# Nanobody mutants against a response regulator receiver domain

The target is a response regulator receiver domain-containing protein from Alphaproteobacteria.

Target sequence: MTDQPLITIVDDDAGIRSSLDGLVRSLGYRVALFDSAEGFLESQAASECDCVVSDVQMPGGMTGIELISALKATGRTVPIILISAFTGQDARAEAQKAGAYCALRKPFDGEDLVTCIERALTD

Starting nanobody, numbered sequentially along the chain: EVQLVESGGGLVQPGRSLTLSCAASGFLDLFPLIGWYRQAPGKQRELVAAIVHGKPIHADSVKGRFTISRDNAKNSIYLQMNSLRPEDTALYYCAAILKSGLVPSYWGQGTQVTVSS

A model of the two together, with the target as the first chain:
């Protein structure tokens, strides 16, 4: 397929999903939206996506960090960008140690997310 | 130390069924994810089905045909594989992810499933 990259957004907050959907589509990318990591893993997007943007904390379910581990187990090199309400340097470092391509702290500048996505798709 | 031991693989004809078993040396409740991955020759490994925080999930490619379950008394998970197809031919691995998210996955040695006429 030579179609536009498919960006998956995983976040249990509907407002954040809607805002990121609009932002990412404005860049010309395709978007798949999920309110849980489990729903994403059960979908065709899990085998087809080019980049994942996931919240870290999704109450009652799999965390974004656990999602990284589940995807790394497939051997796919899909870049994963984590977004988090966590404060402090330790949360960013833990995300990168787990294998996140980028880690962004809420609230984040939309330009920072765009930069992460575009670098992830070209690396 | 976590050990995962798979069993139940074999050679079967298309349309038949097989049940895979995975025995774990630790409590199943300690793993945010425990389940099945498979790898066919020359292909990437893929998730097949898992128990995620106690809830079963199944990959799109196997929904309706495969069912994951667990038995806490035997500290085991199972994969019931119905309506098997040649494309299900693969080495099937039991795998588990620990709670911190920073530890590597644990893997069994794998059990071969071959679907052939």
């Amino acid at each position: 397929m030579t179609d536009q990259p498919l960006i998956t957004i995983v976040d249990d907050d509907a407002g954040i999903r809607s805002s990121l959907d609009g932002l990412v589509r404005s860049l010309g990318y395709r978007v798949a939206l999920f309110d849980s990591a489990e729903g994403f893993l059960e979908s065709q997007a899990a085998s087809e996506c080019d980049c994942v943007v996931s919240d870290v904390q999704m109450p009652g379910g799999m965390t974004g960090i656990e999602l990284i581990s589940a995807l790394k187990a497939t051997g796919r090199t899909v870049p994963i960008i984590l977004i988090s309400a966590f404060t402090g340097q330790d949360a960013r470092a833990e995300a990168q140690k787990a294998g996140a391509y980028c880690a962004l702290r809420k609230p984040f500048d939309g330009e920072d997310l765009v930069t992460c996505i575009e670098r992830a798709l070209t690396d | 130390e976590v050990q995962l031991v798979e069993s139940g693989g074999g050679l079967v004809q298309p349309g038949r069924s097989l049940t895979l078993s995975c025995a774990a040396s630790g409590f199943l409740d300690l793993f945010p994810l425990i389940g099945w991955y498979r790898q066919a020759p020359g292909k990437q490994r893929e998730l097949v089905a898992a128990i995620v925080h106690g809830k079963p999930i199944h990959a799109d490619s196997v929904k309706g045909r495969f069912t994951i379950s667990r038995d806490n008394a035997k500290n085991s998970i199972y994969l019931q594989m119905n309506s098997l197809r040649p494309e299900d031919t693969a080495l099937y691995y039991c795998a588990a992810i620990l709670k911190s998210g920073l530890v590597p996955s644990y893997w069994g040695q794998g059990t071969q499933v071959t679907v052939s006429s």

All structures and binding outcomes here are computed predictions, not measurements.

## Val52Gly/His53Asn

Versus the parent (the best design so far, here the starting nanobody), the Val52Gly/His53Asn mutant is probably a far weaker binder. In the parent's CDR2, Val52 rests against target Glu38 and Met62, while His53 lies on target Gly61 and Met62 and hydrogen-bonds to Glu66. The mutant cannot be placed reliably on the target. Glycine removes a side chain and asparagine replaces a ring with a smaller amide, so either swap could leave target Met62 poorly covered.

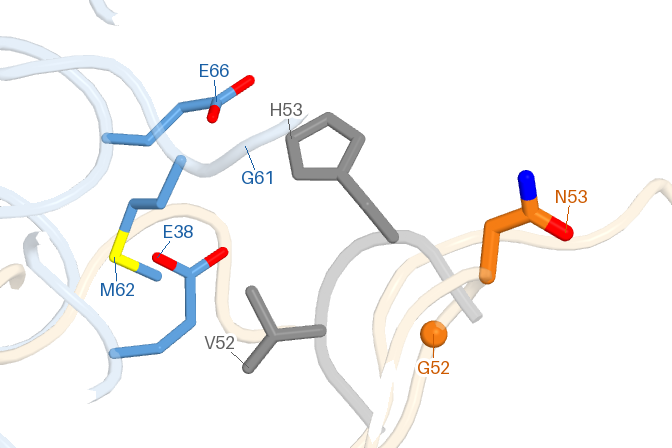
Val52Gly/His53Asn laid onto the parent's pose, with old side chains in gray, new ones in orange, and target Glu38, Gly61, Met62 and Glu66 in blue. The close-ups each come from a single predicted structure, whose polar contacts are dashed; the description keeps to bonds found in a majority of the models.

## Leu33Val/Lys99Ile

By the model's reckoning, Leu33Val/Lys99Ile binds much more weakly than the parent. Leu33 in CDR1 only grazes target Met62 and Ala70, as Lys99 in CDR3 does target Glu66, and the mutant has no dependable binding mode. Such marginal contacts do not explain the loss. Leucine may support the loop's shape, or lysine's charge may suit this acidic surface.

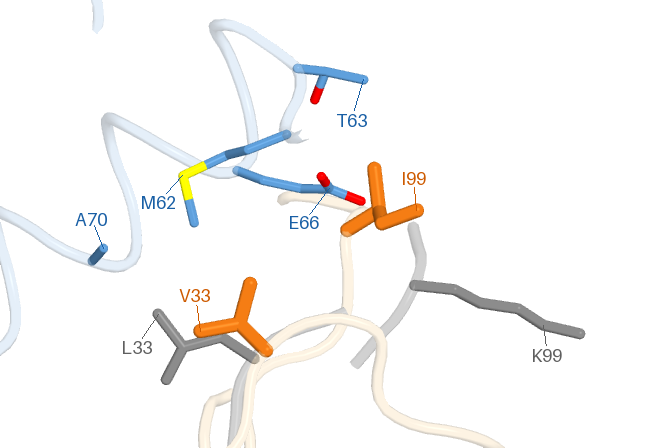
Leu33Val/Lys99Ile laid onto the parent's pose, with target Met62, Thr63, Glu66 and Ala70.

## Val103Asp

Val103Asp registers as a predicted improvement on the parent. Val103 in CDR3 brushes target Ser69, whereas the aspartate makes no lasting target contact. In the binder's framework, Gln44 now meets target Arg76, and Lys63 stops packing against target Glu42. No direct contact accounts for the gain, although a charged side chain may suit a solvent-facing position better than a hydrophobic one. This mutant becomes the parent.

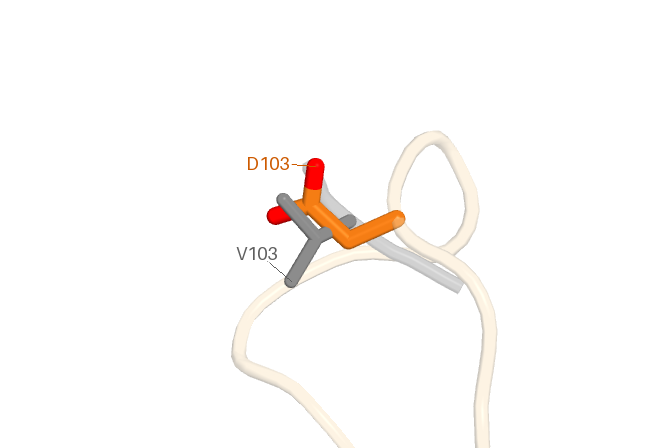
Close-up of Val103Asp, with no target residue near enough to be drawn.

## Leu33Pro/His53Tyr

For Leu33Pro/His53Tyr, the predicted affinity declines sharply. The parent's His53 hydrogen-bonds to target Glu66 and its Leu33 skims target Met62 and Ala70, but the mutant's position on the target is uncertain. Proline removes a backbone NH and could distort the end of CDR1, while tyrosine may be too long to reproduce the histidine's bond. Their effects cannot be separated.

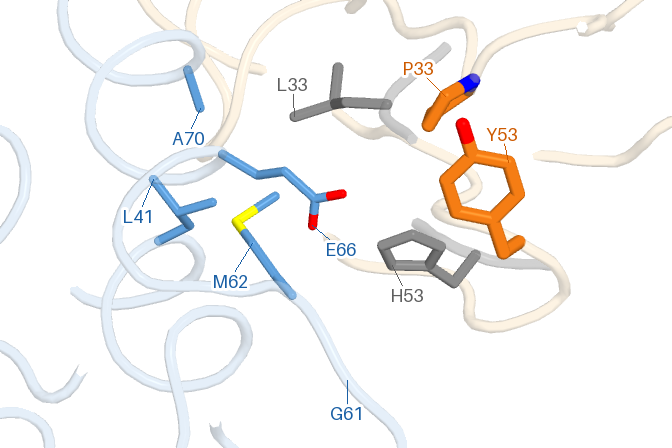
Leu33Pro/His53Tyr laid onto the parent's pose, with target Leu41, Gly61, Met62, Glu66 and Ala70.

## Pro32Arg

With Pro32Arg, the resulting nanobody is expected to bind far more loosely than the parent. Pro32 in CDR1 sits against target Glu66, so arginine might seem to offer a salt bridge, yet no credible complex emerges. The site may need a compact or ring-shaped packing surface, which a long, flexible, charged side chain supplies poorly.

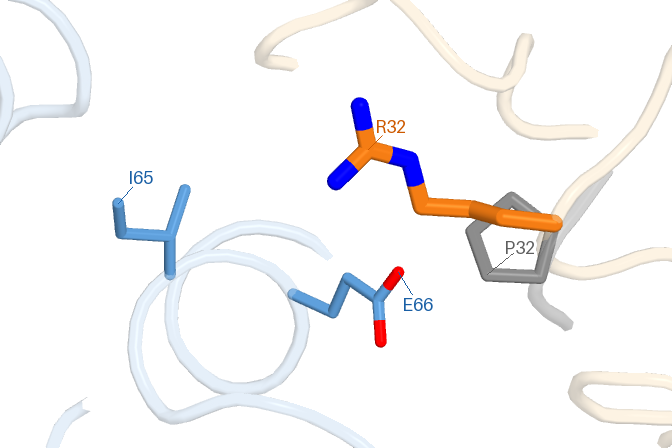
Pro32Arg with target Ile65 and Glu66.

## His53Lys

Versus the parent, His53Lys is probably the weaker binder. The histidine's hydrogen bond to target Glu66 gives way to a salt bridge, and the lysine also touches target Gly61 and hydrogen-bonds to its backbone. In CDR3, however, Gly101 loses a backbone hydrogen bond to target Ser69, and Leu102 leaves target Lys97. Those losses, along with the cost of immobilizing a flexible lysine, may outweigh the local gains.

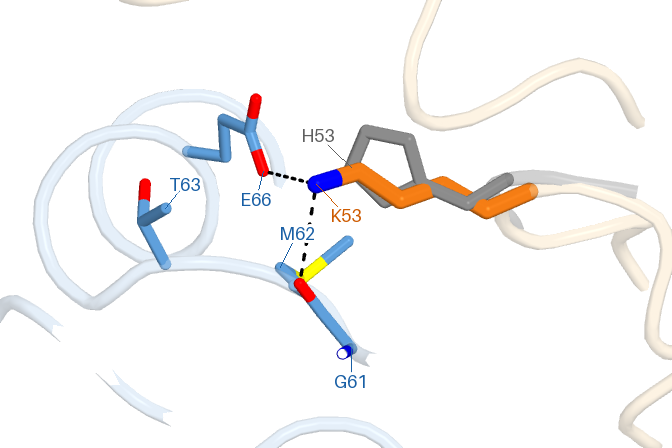
His53Lys with target Gly61, Met62, Thr63 and Glu66.

## Val52Lys

By the model's reckoning, Val52Lys is a much weaker binder than the parent. Valine provides a small nonpolar surface against target Glu38 and Met62, and with lysine the nanobody finds no reliable placement. Despite the nearby glutamate, the space probably cannot accommodate a longer side chain whose charge needs to stay solvated.

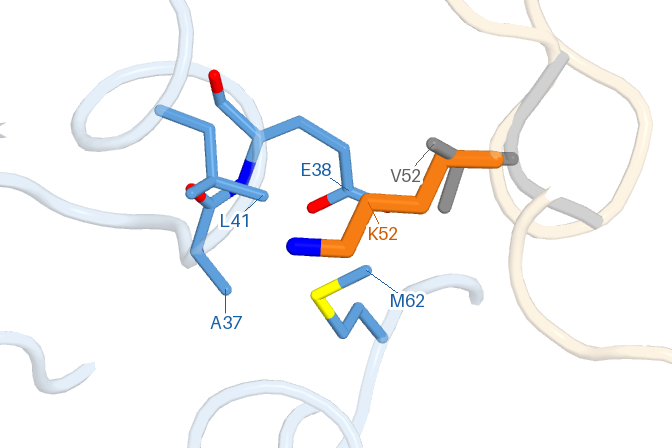
Val52Lys laid onto the parent's pose, with target Ala37, Glu38, Leu41 and Met62.

## Ser100Lys

Ser100Lys registers as a large predicted regression from the parent. Ser100 in CDR3 hydrogen-bonds through its backbone to target Ser69, while the mutant's contacts cannot be assigned with confidence. Lysine could in principle keep a backbone bond, so that contact alone does not explain the result. The loop may need a small residue here to hold its shape.

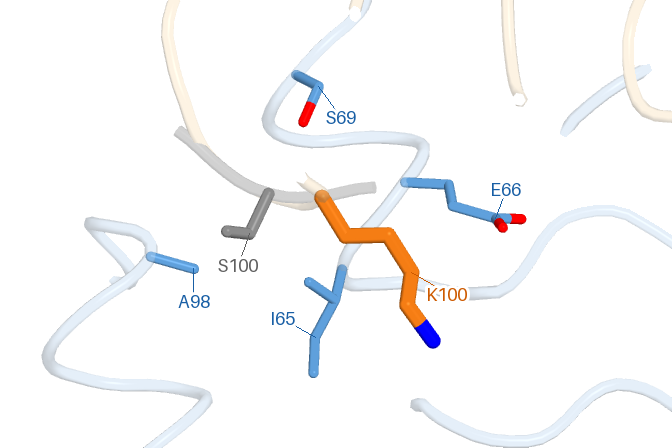
Ser100Lys with target Ile65, Glu66, Ser69 and Ala98.

## Pro32Phe

For Pro32Phe, the computed affinity improves. Proline reaches only target Glu66, whereas phenylalanine keeps that contact and extends to target Met62 and Ser69, although binder Val52 slips off target Glu38. The aromatic ring plausibly covers more of the surface, and such rings pair well with methionine. Given the arginine result at this position, nonpolar bulk seems more useful than size alone. Phe32 joins Asp103 in the parent.

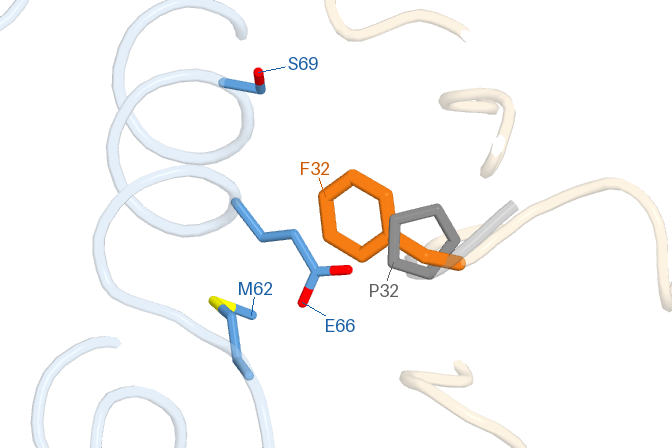
Pro32Phe with target Met62, Glu66 and Ser69.

## Gly101Asp/Ser105Ile

With Gly101Asp/Ser105Ile, both in CDR3, the nanobody is predicted to bind more tightly than the parent. Binder position 101 has no persistent target contact before or after the swap. Ser105 scarcely reaches target Ala73, but isoleucine settles against both Lys72 and Ala73 on the target helix. Added nonpolar packing is a plausible cause, though neither swap is tested alone. Binder Leu102 also gains contact with target Glu66, while Phe32 loses target Ser69. Both swaps are carried forward.

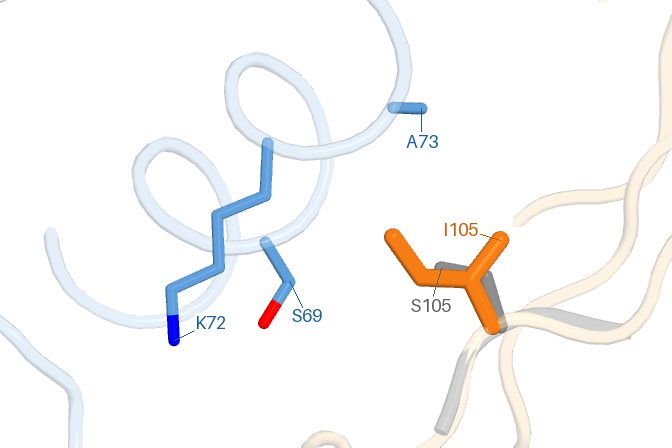
Ser105Ile with target Ser69, Lys72 and Ala73.

## Ile57Phe/Asp103Ser

Versus the parent, Ile57Phe/Asp103Ser is probably by far the weaker binder. Ile57 in CDR2 lies across target Glu38 and Glu42, and binder Asp103 now just reaches target Lys72. The mutant yields no trustworthy complex. A rigid ring may fit poorly where the branched isoleucine sits, and serine gives up a negative charge near the target lysine, so either could contribute.

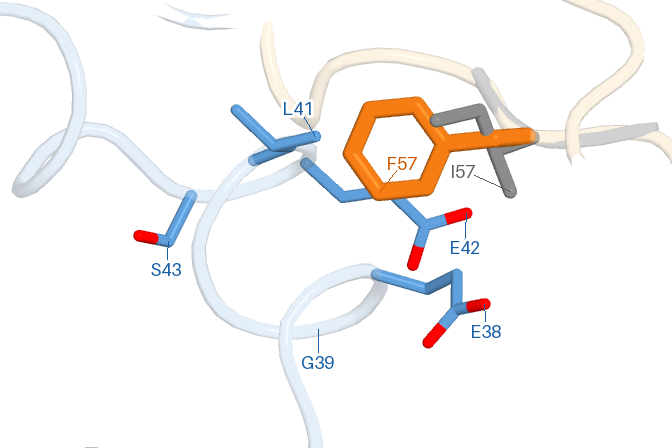
Ile57Phe laid onto the parent's pose, with target Glu38, Gly39, Leu41, Glu42 and Ser43.

## Ile97Gly

By the model's reckoning, Ile97Gly binds far more weakly than the parent. Ile97, near the base of CDR3, presses against target Ser69, and without its side chain the binding mode becomes uncertain. Glycine probably both leaves a gap against the target helix and loosens the loop.

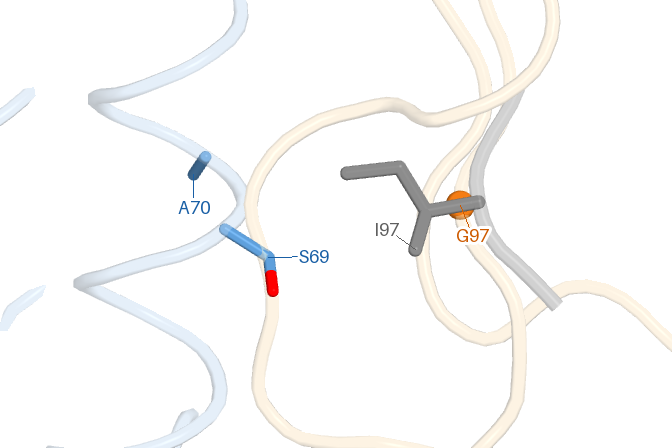
Ile97Gly laid onto the parent's pose, with target Ser69 and Ala70.

## Val52Glu/Ile57Val

Val52Glu/Ile57Val amounts to a steep predicted regression from the parent. Binder Val52 contacts target Met62, and Ile57 contacts target Glu38 and Glu42, but no reliable arrangement is found for the mutant. Glutamate brings a negative charge to a nonpolar contact flanked by acidic residues, while valine shortens the reach of binder position 57. The charge is a reasonable suspect, though this pairing does not isolate it.

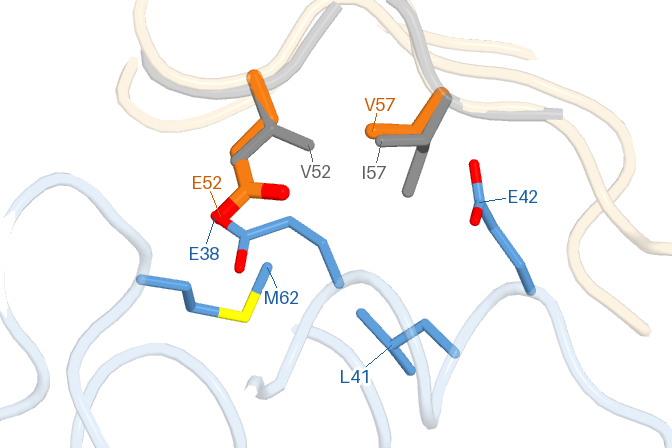
Val52Glu/Ile57Val laid onto the parent's pose, with target Glu38, Leu41, Glu42 and Met62.

## Leu102Ser

For Leu102Ser, the predicted affinity holds about steady. Leu102 in CDR3 leans on target Ile65 and Glu66 and hydrogen-bonds through its backbone to target Ser69. Serine gives up the packing, keeps the backbone bond and adds a side-chain hydrogen bond to the same target serine. The exchange appears roughly even, and the parent keeps leucine.

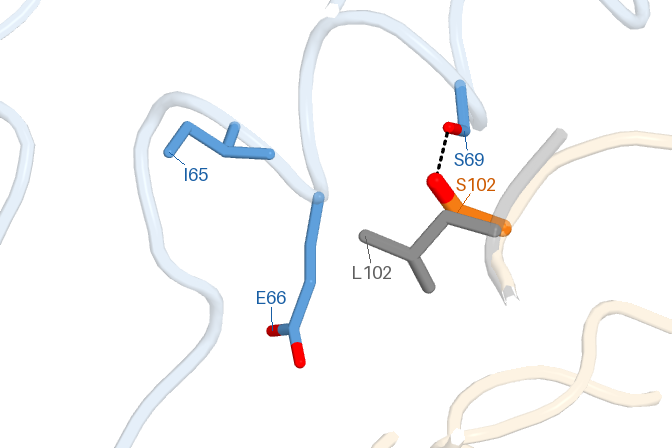
Leu102Ser with target Ile65, Glu66 and Ser69.

## His58Tyr

With His58Tyr, the nanobody is expected to bind about as tightly as the parent. At this CDR2 position, both residues hydrogen-bond to target Glu42 through the backbone, which probably explains why exchanging one ring for another matters little. The swap is not retained.

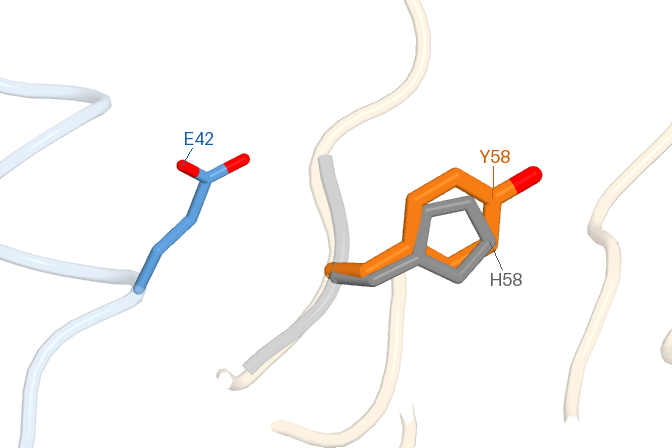
His58Tyr with target Glu42.

## Val52His

Versus the parent, Val52His is probably a much weaker binder. Histidine keeps valine's contact with target Met62, reaches target Gly61 and hydrogen-bonds to target Glu38. Its binder neighbors lose out, however: His53 no longer bonds to or rests on target Glu66, and Phe32 trades target Met62 for Ser69. The larger residue seems to make its own contacts by displacing more valuable ones.

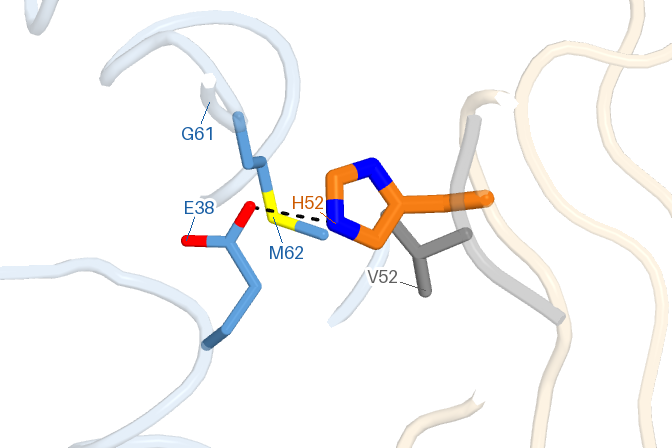
Val52His with target Glu38, Gly61 and Met62.

## Lys55Tyr/Ile57Tyr

By the model's reckoning, Lys55Tyr/Ile57Tyr is a far weaker binder than the parent. In CDR2, Lys55 brushes target Gly60, and its replacement holds no stable contact. Binder Tyr57 only grazes target Glu42, where isoleucine covers both Glu38 and Glu42.

The whole nanobody also shifts. Its Tyr37 moves a hydrogen bond from the backbone of target Ala70 to that of Ala73, its Arg45 loses the bond to that Ala73 backbone, and its Gln44 leaves target Arg76. Binder Phe32 picks up target Ser69 and Ala70, evidently too little to compensate. Added aromatic bulk in CDR2 may push the framework out of register.

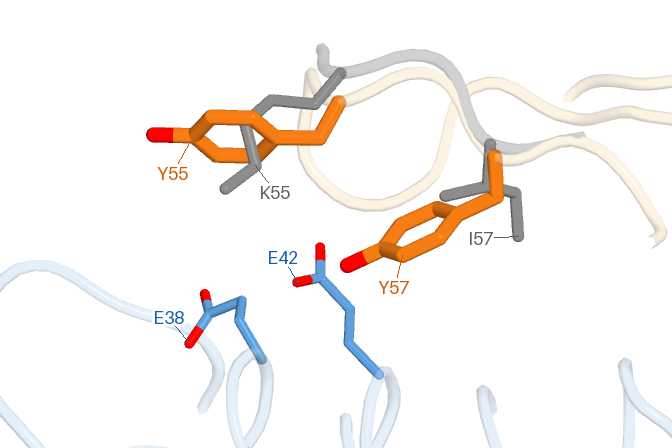
Lys55Tyr/Ile57Tyr, with the parent laid onto the mutant's pose, beside target Glu38 and Glu42.

## Val52Met/Asp103Glu

Val52Met/Asp103Glu registers as a large computed regression from the parent. Methionine keeps valine's contact with target Met62 and adds target Leu41. In CDR3, Glu103 lacks the aspartate's glancing contact with target Lys72, and Leu102 loses target Ile65. These modest changes do not explain so large a drop. Crowding at binder position 52 would agree with the lysine and histidine mutants there, but the second swap may share responsibility.

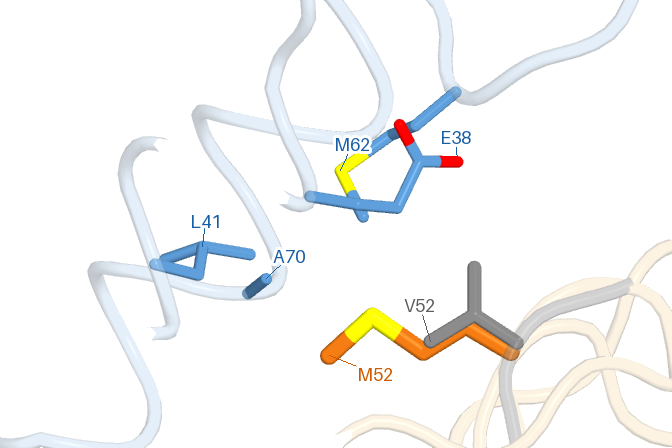
Val52Met with target Glu38, Leu41, Met62 and Ala70.

## Leu102Arg

For Leu102Arg, the modelled affinity is essentially unchanged. Arginine preserves leucine's packing against target Ile65 and Glu66 and forms a salt bridge with target Glu94, but lacks the backbone hydrogen bond to target Ser69. Binder Phe32 regains contact with that serine. Exposed salt bridges often contribute little, and this one may only offset the lost bond. The parent stays as it is.

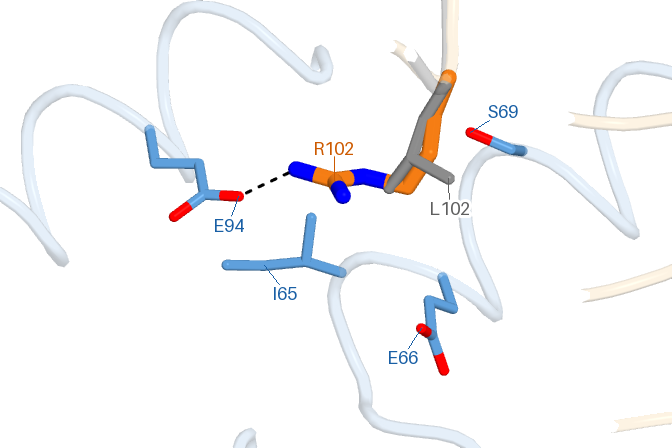
Leu102Arg with target Ile65, Glu66, Ser69 and Glu94.

## Pro32Phe/Gly101Asp/Val103Asp/Ser105Ile

The best design overall carries Pro32Phe/Gly101Asp/Val103Asp/Ser105Ile. It is predicted to bind far better than the starting nanobody, and its interface is modelled with confidence.

Final sequence: EVQLVESGGGLVQPGRSLTLSCAASGFLDLFFLIGWYRQAPGKQRELVAAIVHGKPIHADSVKGRFTISRDNAKNSIYLQMNSLRPEDTALYYCAAILKSDLDPIYWGQGTQVTVSS

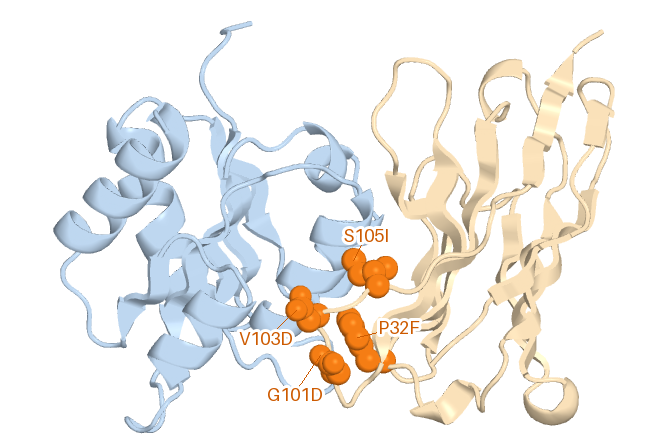
The whole final complex, with the target in pale blue, the binder in pale orange, and side chains that differ from the start as orange spheres.

## What the target wants from a binder

The predictions favor well-fitted nonpolar side chains against target Met62 and the helix that follows it. On the binder, this means phenylalanine at position 32, a compact valine at 52 and isoleucine at 97, with His53 hydrogen-bonding to target Glu66. Binder Ile105 extends the packing to target Lys72 and Ala73 and is favored together with Asp101, while aspartate is preferred to valine at 103. Binder Ile57, against target Glu38 and Glu42, is best kept, although its replacements are only tested alongside other swaps.

The framework also carries much of the modelled interface, though no mutant probes it. Binder Tyr37 and Arg45 hydrogen-bond to the backbone of target Ala70 and Ala73, respectively, and binder Gln44, Leu47 and Trp107 meet target Arg76, Leu41 and Ala73. Target Glu42 forms a salt bridge with binder Lys63 and a backbone hydrogen bond with binder Asp60, despite the aspartate's like charge.

Binder positions 58 and 102 tolerate the swaps tried. The predictions disfavor larger or charged residues at binder position 52, glycine at 97, and the pairs that put an aromatic ring at 57 or replace Leu33. They also disfavor adding positive charge simply because the site is acidic: arginine at 32 and lysine at 52, 53 or 100 all lower the nanobody's predicted affinity. A new contact appears worthwhile only when it costs the rest of the interface less than it adds.